Q: A methionine on a helix stands out at this site on the target, an anti-sigma factor antagonist from Actinomycetes.

The target's sequence is: MIEFTNETLANGVGVIRPVGRLNMVSAPHLGANIDALISDGTVRLVVDLAGTDFIDSSGLGALITGLKKTRQAGGDLRLANPTAQITAVLEMTNLNKVLQPVATVDGAY

The starting binder, a nanobody, is: QVQLVESGGGMVQPGGSLRLSCAASGFTFNGGFSSWVRRAPGKGPEWVSTILNSADFTSYADSVKGRFTISRDNAKNTLYLQMNSLKPEDTALYYCARETLDSDRPSGFHWGQGTQVTVSS

The two are predicted to dock like this:
Amino acid sequence: MIEFTNETLANGVGVIRPVGRLNMVSAPHLGANIDALISDGTVRLVVDLAGTDFIDSSGLGALITGLKKTRQAGGDLRLANPTAQITAVLEMTNLNKVLQPVATVDGAY
Amino acid sequence: QVQLVESGGGMVQPGGSLRLSCAASGFTFNGGFSSWVRRAPGKGPEWVSTILNSADFTSYADSVKGRFTISRDNAKNTLYLQMNSLKPEDTALYYCARETLDSDRPSGFHWGQGTQVTVSS
Repeated sequence: MIEFTNETLANGVGVIRPVGRLNMVSAPHLGANIDALISDGTVRLVVDLAGTDFIDSSGLGALITGLKKTRQAGGDLRLANPTAQITAVLEMTNLNKVLQPVATVDGAY
Repeated sequence: QVQLVESGGGMVQPGGSLRLSCAASGFTFNGGFSSWVRRAPGKGPEWVSTILNSADFTSYADSVKGRFTISRDNAKNTLYLQMNSLKPEDTALYYCARETLDSDRPSGFHWGQGTQVTVSS
């Protein structure tokens, strides 16, 4: 239903690329990917939303939980390439201030 | 039919307090975002606060942080905004927005009609 393409950049930043919809069914999988990267020592994360065509509060909750976990581990979590739907949801909830979406993955840190 | 009704607004002097309520009917809002948004005279909508219990998360606009508290009562299907130390710049029509979640269809935000808060000396 949802697919992930993940990588670690040369500067140590972990990139998670969800492809599909971030909803009640898929949000736990996003959480698991974030947890795996943190456990592997990768604590500066970017979630690349270019392939994510839908998010609801279940998906946003997983991102917020991931942000808390990365910060507790000494890092951070940022968003890149939000689609129009995701941008509208972030602005409506003012979570764009908390999750700090950026234009590109390379520009996130 | 999903319906959100805000109440608890009114006129208050600077430094006063009000508690806004947003009662929902037609759907139970569990797990989704709930937000307060305000629209001051002649201005566009301004976000005030969001709560998401599933992530133990609350967030506030800088201008209200420390003065306002958002909360939910899931048993009453009601969202609250406790507003303390009110200022004239808090004068606005306050709307609640609440998200429905459904694994089988797109989620959506629903809006109330708003409740007026006027802070005037």

How are the candidates judged?

A: Both the structures and the binding outcomes are computed predictions, not measurements. Numbering runs sequentially along each chain, without an antibody scheme.

Q: Does F57Y improve on the starting design?

A: No, predicted binding is on a par, so the start stays. Either ring at this CDR2 position rests against target Ile64, Leu95 and Val98, and the added hydroxyl finds no partner.

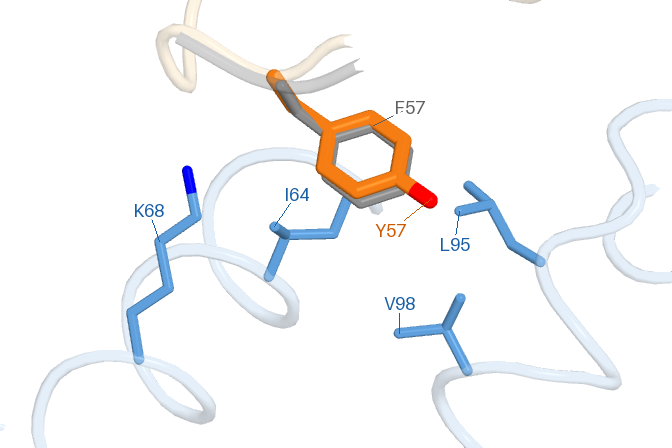
F57Y is shown with the old side chain gray, the new one orange, and target Ile64, Leu95 and Val98 blue. The close-ups each come from a single predicted structure, whose polar contacts are dashed; the text follows the consensus of the predictions, so the two can differ.

Q: Does F33Y/L52I/F57Y/F109I compromise binding?

A: No, it is a large predicted improvement and becomes the best design so far. Binder Tyr57 now hydrogen-bonds to the backbone of target Thr93 and Asn94. In CDR1, Tyr33 makes a backbone hydrogen bond to target Ser57 and lies against Met92 and Thr93. Binder Ile52 only grazes the target and Ile109 loses steady contact, while binder Trp47 and Thr50 gain bonds to the target's Met92 backbone. The added hydrogen bonds may explain the gain, but no single substitution can take credit.

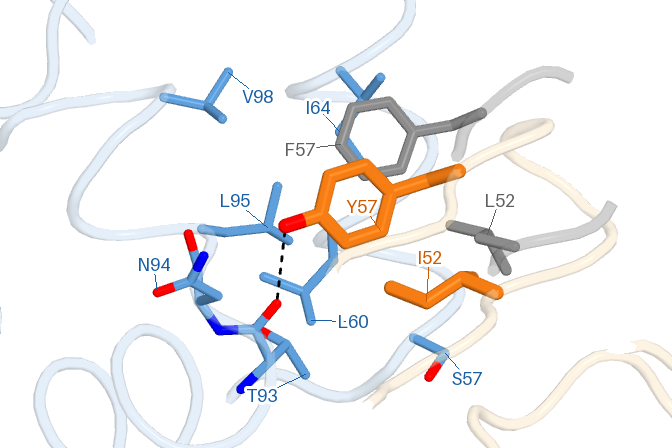
F57Y and L52I are shown with target Ser57, Thr93, Asn94 and Leu95.

Q: Where does S54R land relative to the best design so far?

A: Below it, by prediction. The CDR2 serine brushes target Ser57, whereas arginine hydrogen-bonds to target Ser58. These contacts don't explain the decline.

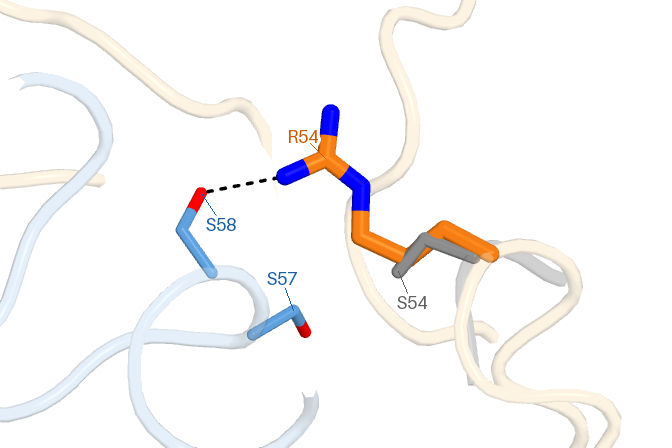
S54R is shown beside target Ser57 and Ser58.

Q: Does N30S/Y33W/Y57F/D102S improve, impair or maintain binding?

A: It is predicted to impair it greatly. Lacking the hydroxyl, binder Phe57 loses the bonds to target Thr93 and Asn94, and binder Trp33 lacks the backbone bond to target Ser57. Both new serines have even less contact than their predecessors. The lost bonds plausibly matter, though the effects are entangled.

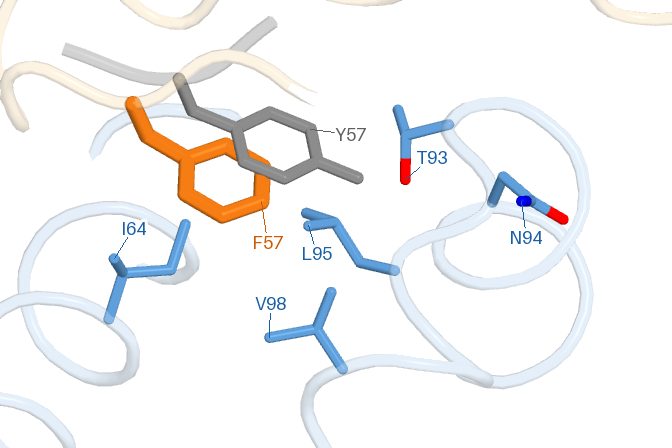
Y57F is shown with target Ile64, Thr93, Asn94 and Leu95.

Q: What would you expect from G32Y?

A: Expect much weaker binding. This CDR1 glycine just reaches target Ser57, and with tyrosine the binder cannot be placed reliably. The ring may not fit, or the loop may need glycine's flexibility.

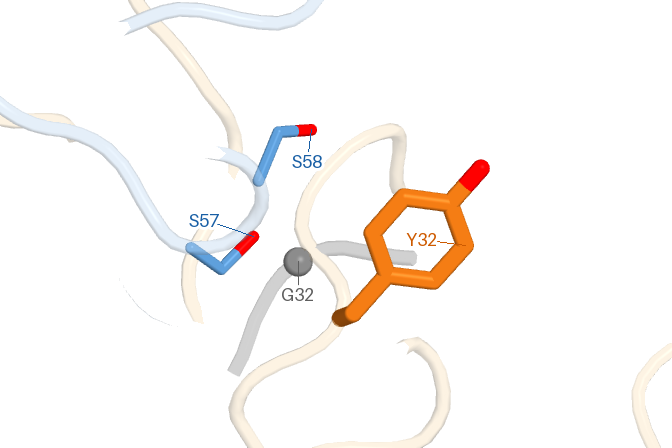
G32Y is shown near target Ser57 and Ser58.

Q: Would E99R be a gain or a loss?

A: A large predicted loss. In CDR3, Glu99 sits near the like-charged target Asp56, but also hydrogen-bonds to the backbone and side chain of target Ser57. Arginine yields no dependable complex, suggesting that a compact hydrogen-bond acceptor matters more than complementing the charge.

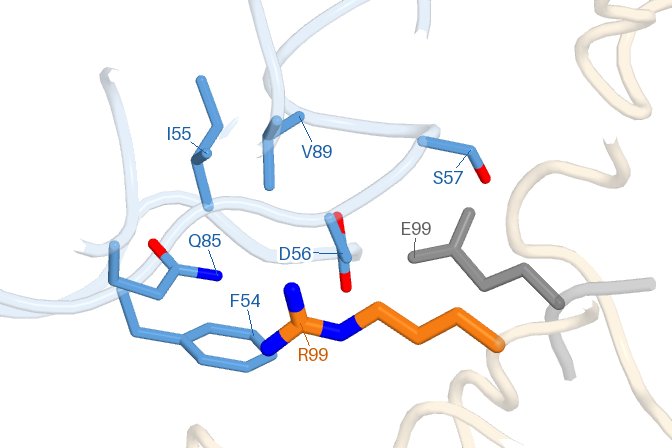
E99R is shown with target Phe54, Asp56 and Ser57.

Q: Does Y57G bind better than the best design so far?

A: No, predicted binding declines sharply, and the binding geometry becomes uncertain. Glycine has neither the ring that covers target Ile64 and Leu95 nor the hydroxyl that reaches the target's backbone.

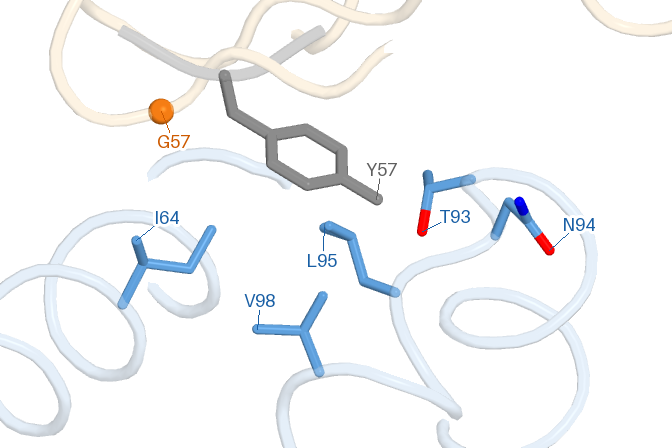
Y57G is shown beside target Ile64, Thr93, Asn94 and Leu95.

Q: Does G32N/T50V/Y57M/S107K compromise binding?

A: Yes, severely, in the prediction. Binder Thr50 and Tyr57 lose hydroxyls suited to bonding with the target backbone from Met92 to Asn94, while lightly engaged binder Gly32 and Ser107 grow larger. No reliable complex emerges to show which matters most.

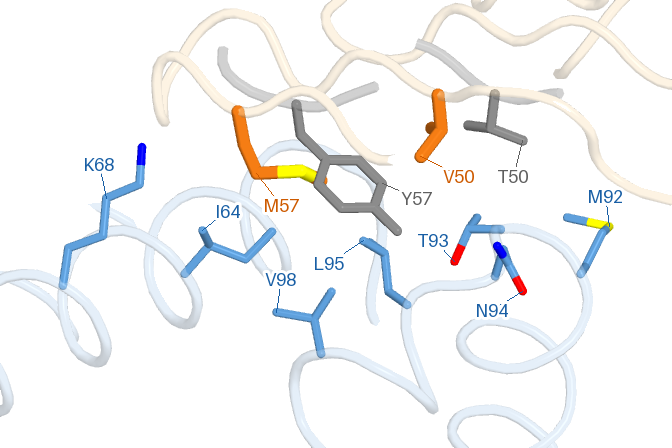
Y57M and T50V are shown with target Met92, Thr93, Asn94 and Leu95.

Q: Where does Y33W land on its own?

A: Its predicted binding falls below the best design so far. Tryptophan still meets target Met92 and Thr93, but its backbone bond to target Ser57 is gone. Binder Trp47, Thr50 and Tyr57 each lose a hydrogen bond while others form, so the larger ring seems to rearrange the network unfavorably.

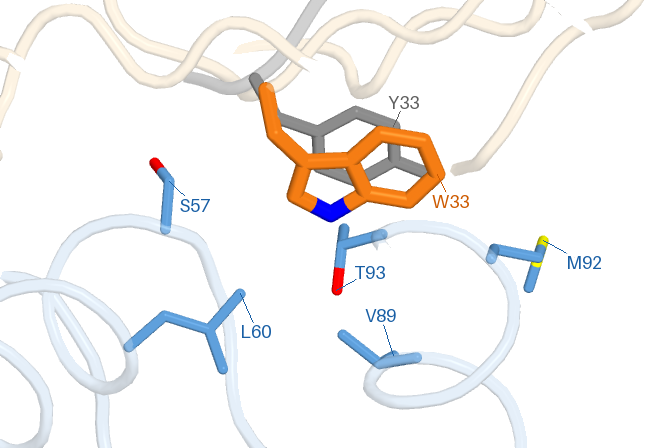
Y33W is shown with target Ser57, Met92 and Thr93.

Q: Is S103F likely to improve, impair or maintain binding?

A: It likely impairs it, as modelled. In CDR3, a backbone hydrogen bond to target Asn23 gives way to ring contact with target Met24, and binder Tyr57 loses its bond to target Asn94. The nonpolar contact apparently doesn't repay those losses.

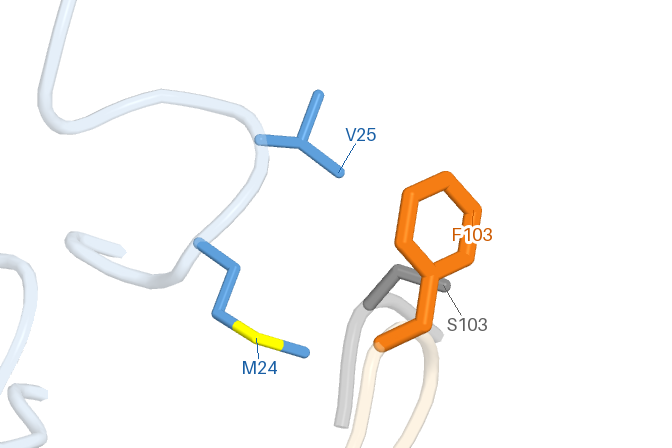
S103F is shown near target Met24 and Val25.

Q: What should happen with P106V?

A: Expect weaker binding. This CDR3 proline nestles against target Arg21 and Phe54, whereas valine keeps only Phe54, and binder Tyr57 again loses its bond to target Asn94. Proline's rigidity may also support the loop.

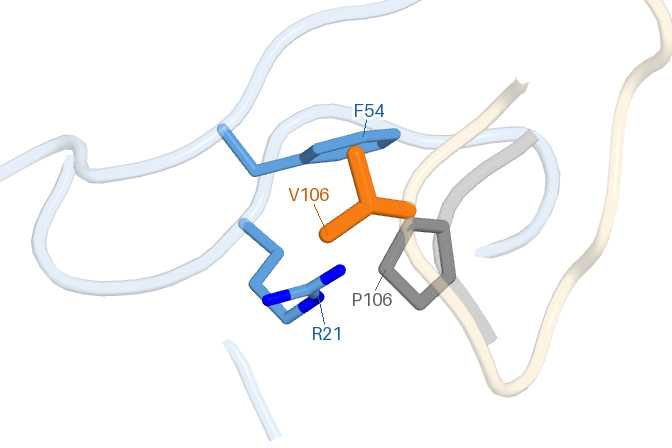
P106V is shown beside target Arg21 and Phe54.

Q: Is A55M a gain or a loss?

A: A predicted gain, and it is carried forward. The CDR2 alanine touches target Ile64 and makes a backbone bond to target Lys68. Methionine gives up that bond but spans target Gly61 and Ile64, probably filling the space that glycine leaves on the helix. Binder Val37 and Ile52 also gain contact with target Met92 and Thr93, respectively.

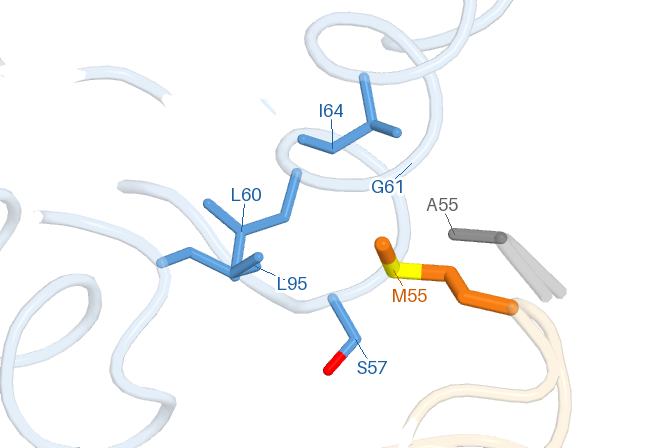
A55M is shown with target Leu60, Gly61 and Ile64.

Q: Does S103T improve on that design?

A: Yes, predicted binding improves, making this the best design so far. Like serine, threonine only skims target Met24 and Val25. However, binder Asp102 gains a salt bridge to target Arg21 and a hydrogen bond to target Asn23. The benefit may be indirect, with a small branched residue settling the loop in a way phenylalanine doesn't.

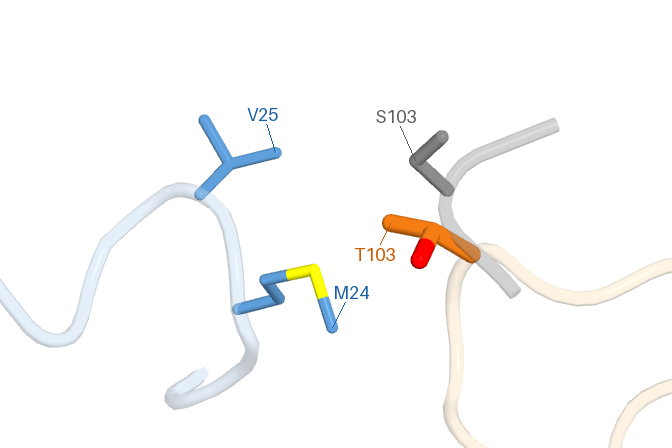
S103T is shown near target Met24 and Val25.

Q: Does D102F compromise binding?

A: Yes, the prediction is weaker. Aspartate pairs with target Arg21 and bonds to target Asn23 and Asp56, while phenylalanine makes only glancing contact. This polar patch appears to suit a carboxylate better than a ring.

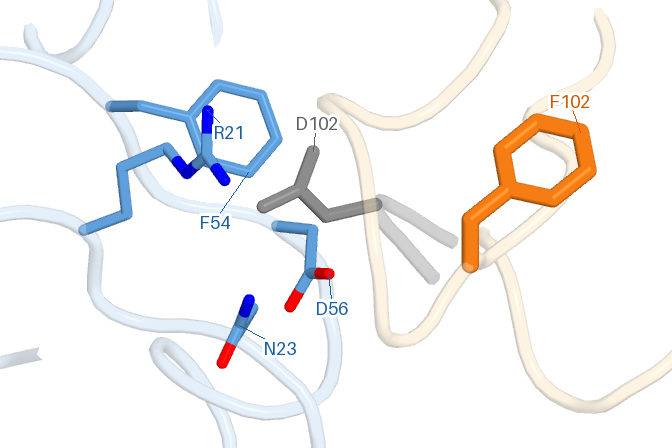
D102F is shown with target Arg21, Asn23, Phe54 and Asp56.

Q: Where does the Y33S candidate land?

A: Far below the best design so far, as computed. Serine scarcely reaches target Met92 and Thr93, the binder shifts, and its Val37 and Trp47 lose their hold on Met92. Given the tryptophan result, tyrosine seems about the size this space accepts.

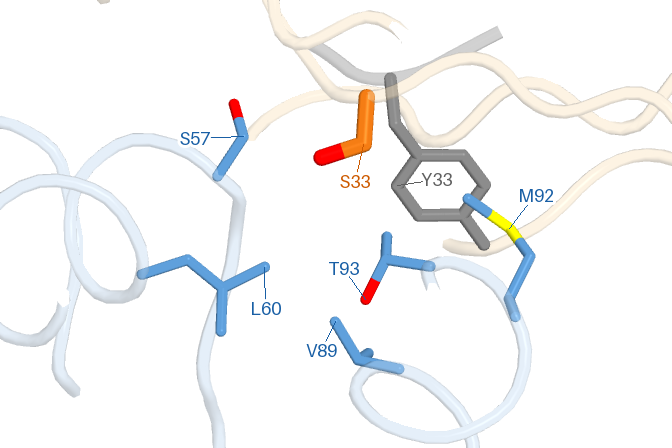
Y33S is shown beside target Ser57, Met92 and Thr93.

Q: Would Y57L/A97V/L101Y/D102N improve, impair or maintain binding?

A: It is expected to impair it heavily, with no trustworthy placement. The binder loses Tyr57's hydroxyl and the Asp102 charge facing target Arg21. It also adds bulk at Leu101, against target Asp56 and Ser57, and at Ala97, near target Met92. Any of these could contribute.

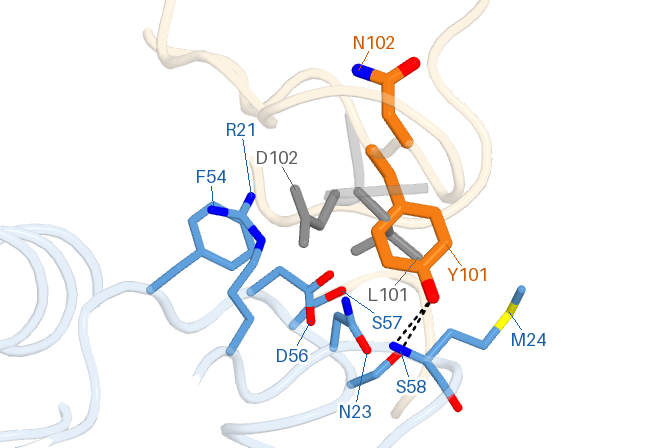
L101Y and D102N are shown with target Arg21, Asn23, Asp56 and Ser57.

Q: What would you expect from I52A/M55F/E99T/L101N?

A: Expect far weaker binding. The CDR2 substitutions alter side chains lying on target Thr93, Gly61 and Ile64, and the CDR3 pair replaces those holding target Asp56 and Ser57. The modelled complex is too uncertain to separate their effects.

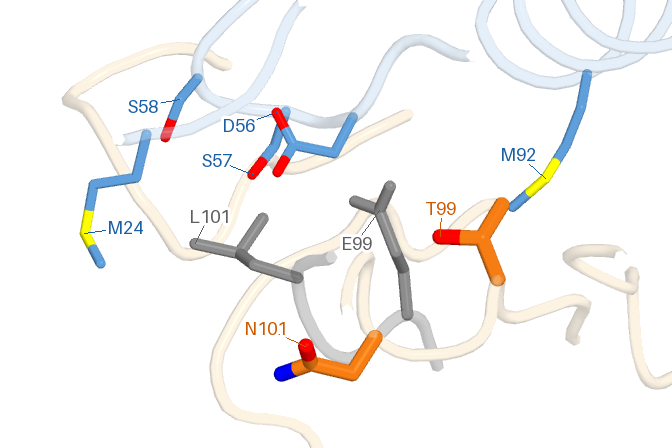
L101N and E99T are shown near target Asp56, Ser57 and Ser58.

Q: Would G32S/S35D/Y57K/S59D be a gain or a loss?

A: A large computed loss, with no settled arrangement. Binder Gly32 gains a side chain, lysine replaces the ring on target Leu95, and aspartates replace serines near target Met92 and Asn94. Burying these charges could be costly, though no substitution is isolated.

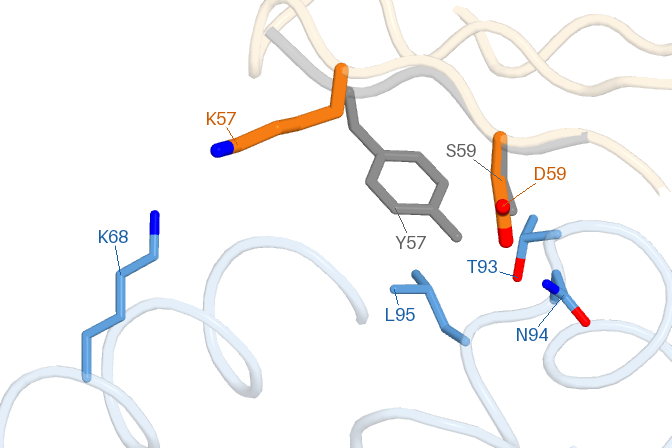
Y57K and S59D are laid onto the earlier design's pose, with target Lys68, Thr93, Asn94 and Leu95.

Q: Which candidate is best overall?

A: The one carrying F33Y/L52I/A55M/F57Y/S103T/F109I, which is predicted to bind far better than the start, with a confidently modelled interface.

Its sequence is: QVQLVESGGGMVQPGGSLRLSCAASGFTFNGGYSSWVRRAPGKGPEWVSTIINSMDYTSYADSVKGRFTISRDNAKNTLYLQMNSLKPEDTALYYCARETLDTDRPSGIHWGQGTQVTVSS

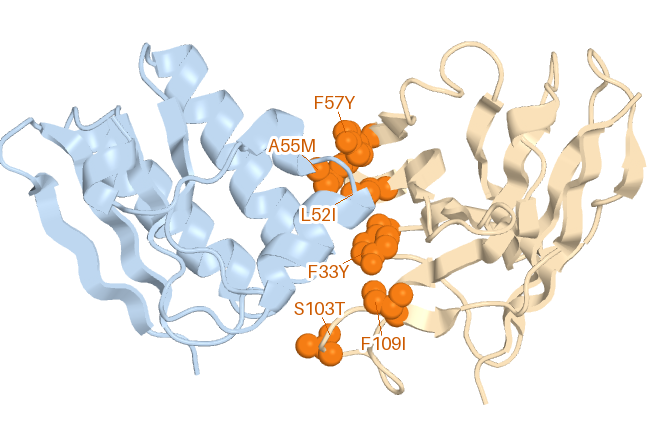
The whole complex shows the target pale blue, the binder pale orange, and side chains differing from the start as orange spheres.

Q: What does this target want from a binder?

A: The predictions favor covering target Met92 through Leu95 while hydrogen-bonding to that stretch's backbone. Binder Tyr33 and framework Val37, Trp47 and Trp111 surround the methionine, and binder Trp47, Thr50 and Tyr57 supply the bonds. Over target Gly61 and Ile64, they favor the flexible, nonpolar binder Met55.

On the polar side, they favor acidic residues: binder Glu99 for target Ser57, and binder Asp102 for target Arg21 and Asn23, with Thr103 and Pro106 in the same CDR3 loop. They disfavor bulky rings at binder positions 32, 102 and 103, arginine at 54 or 99, tryptophan or serine at 33, and removing the side chain at 57.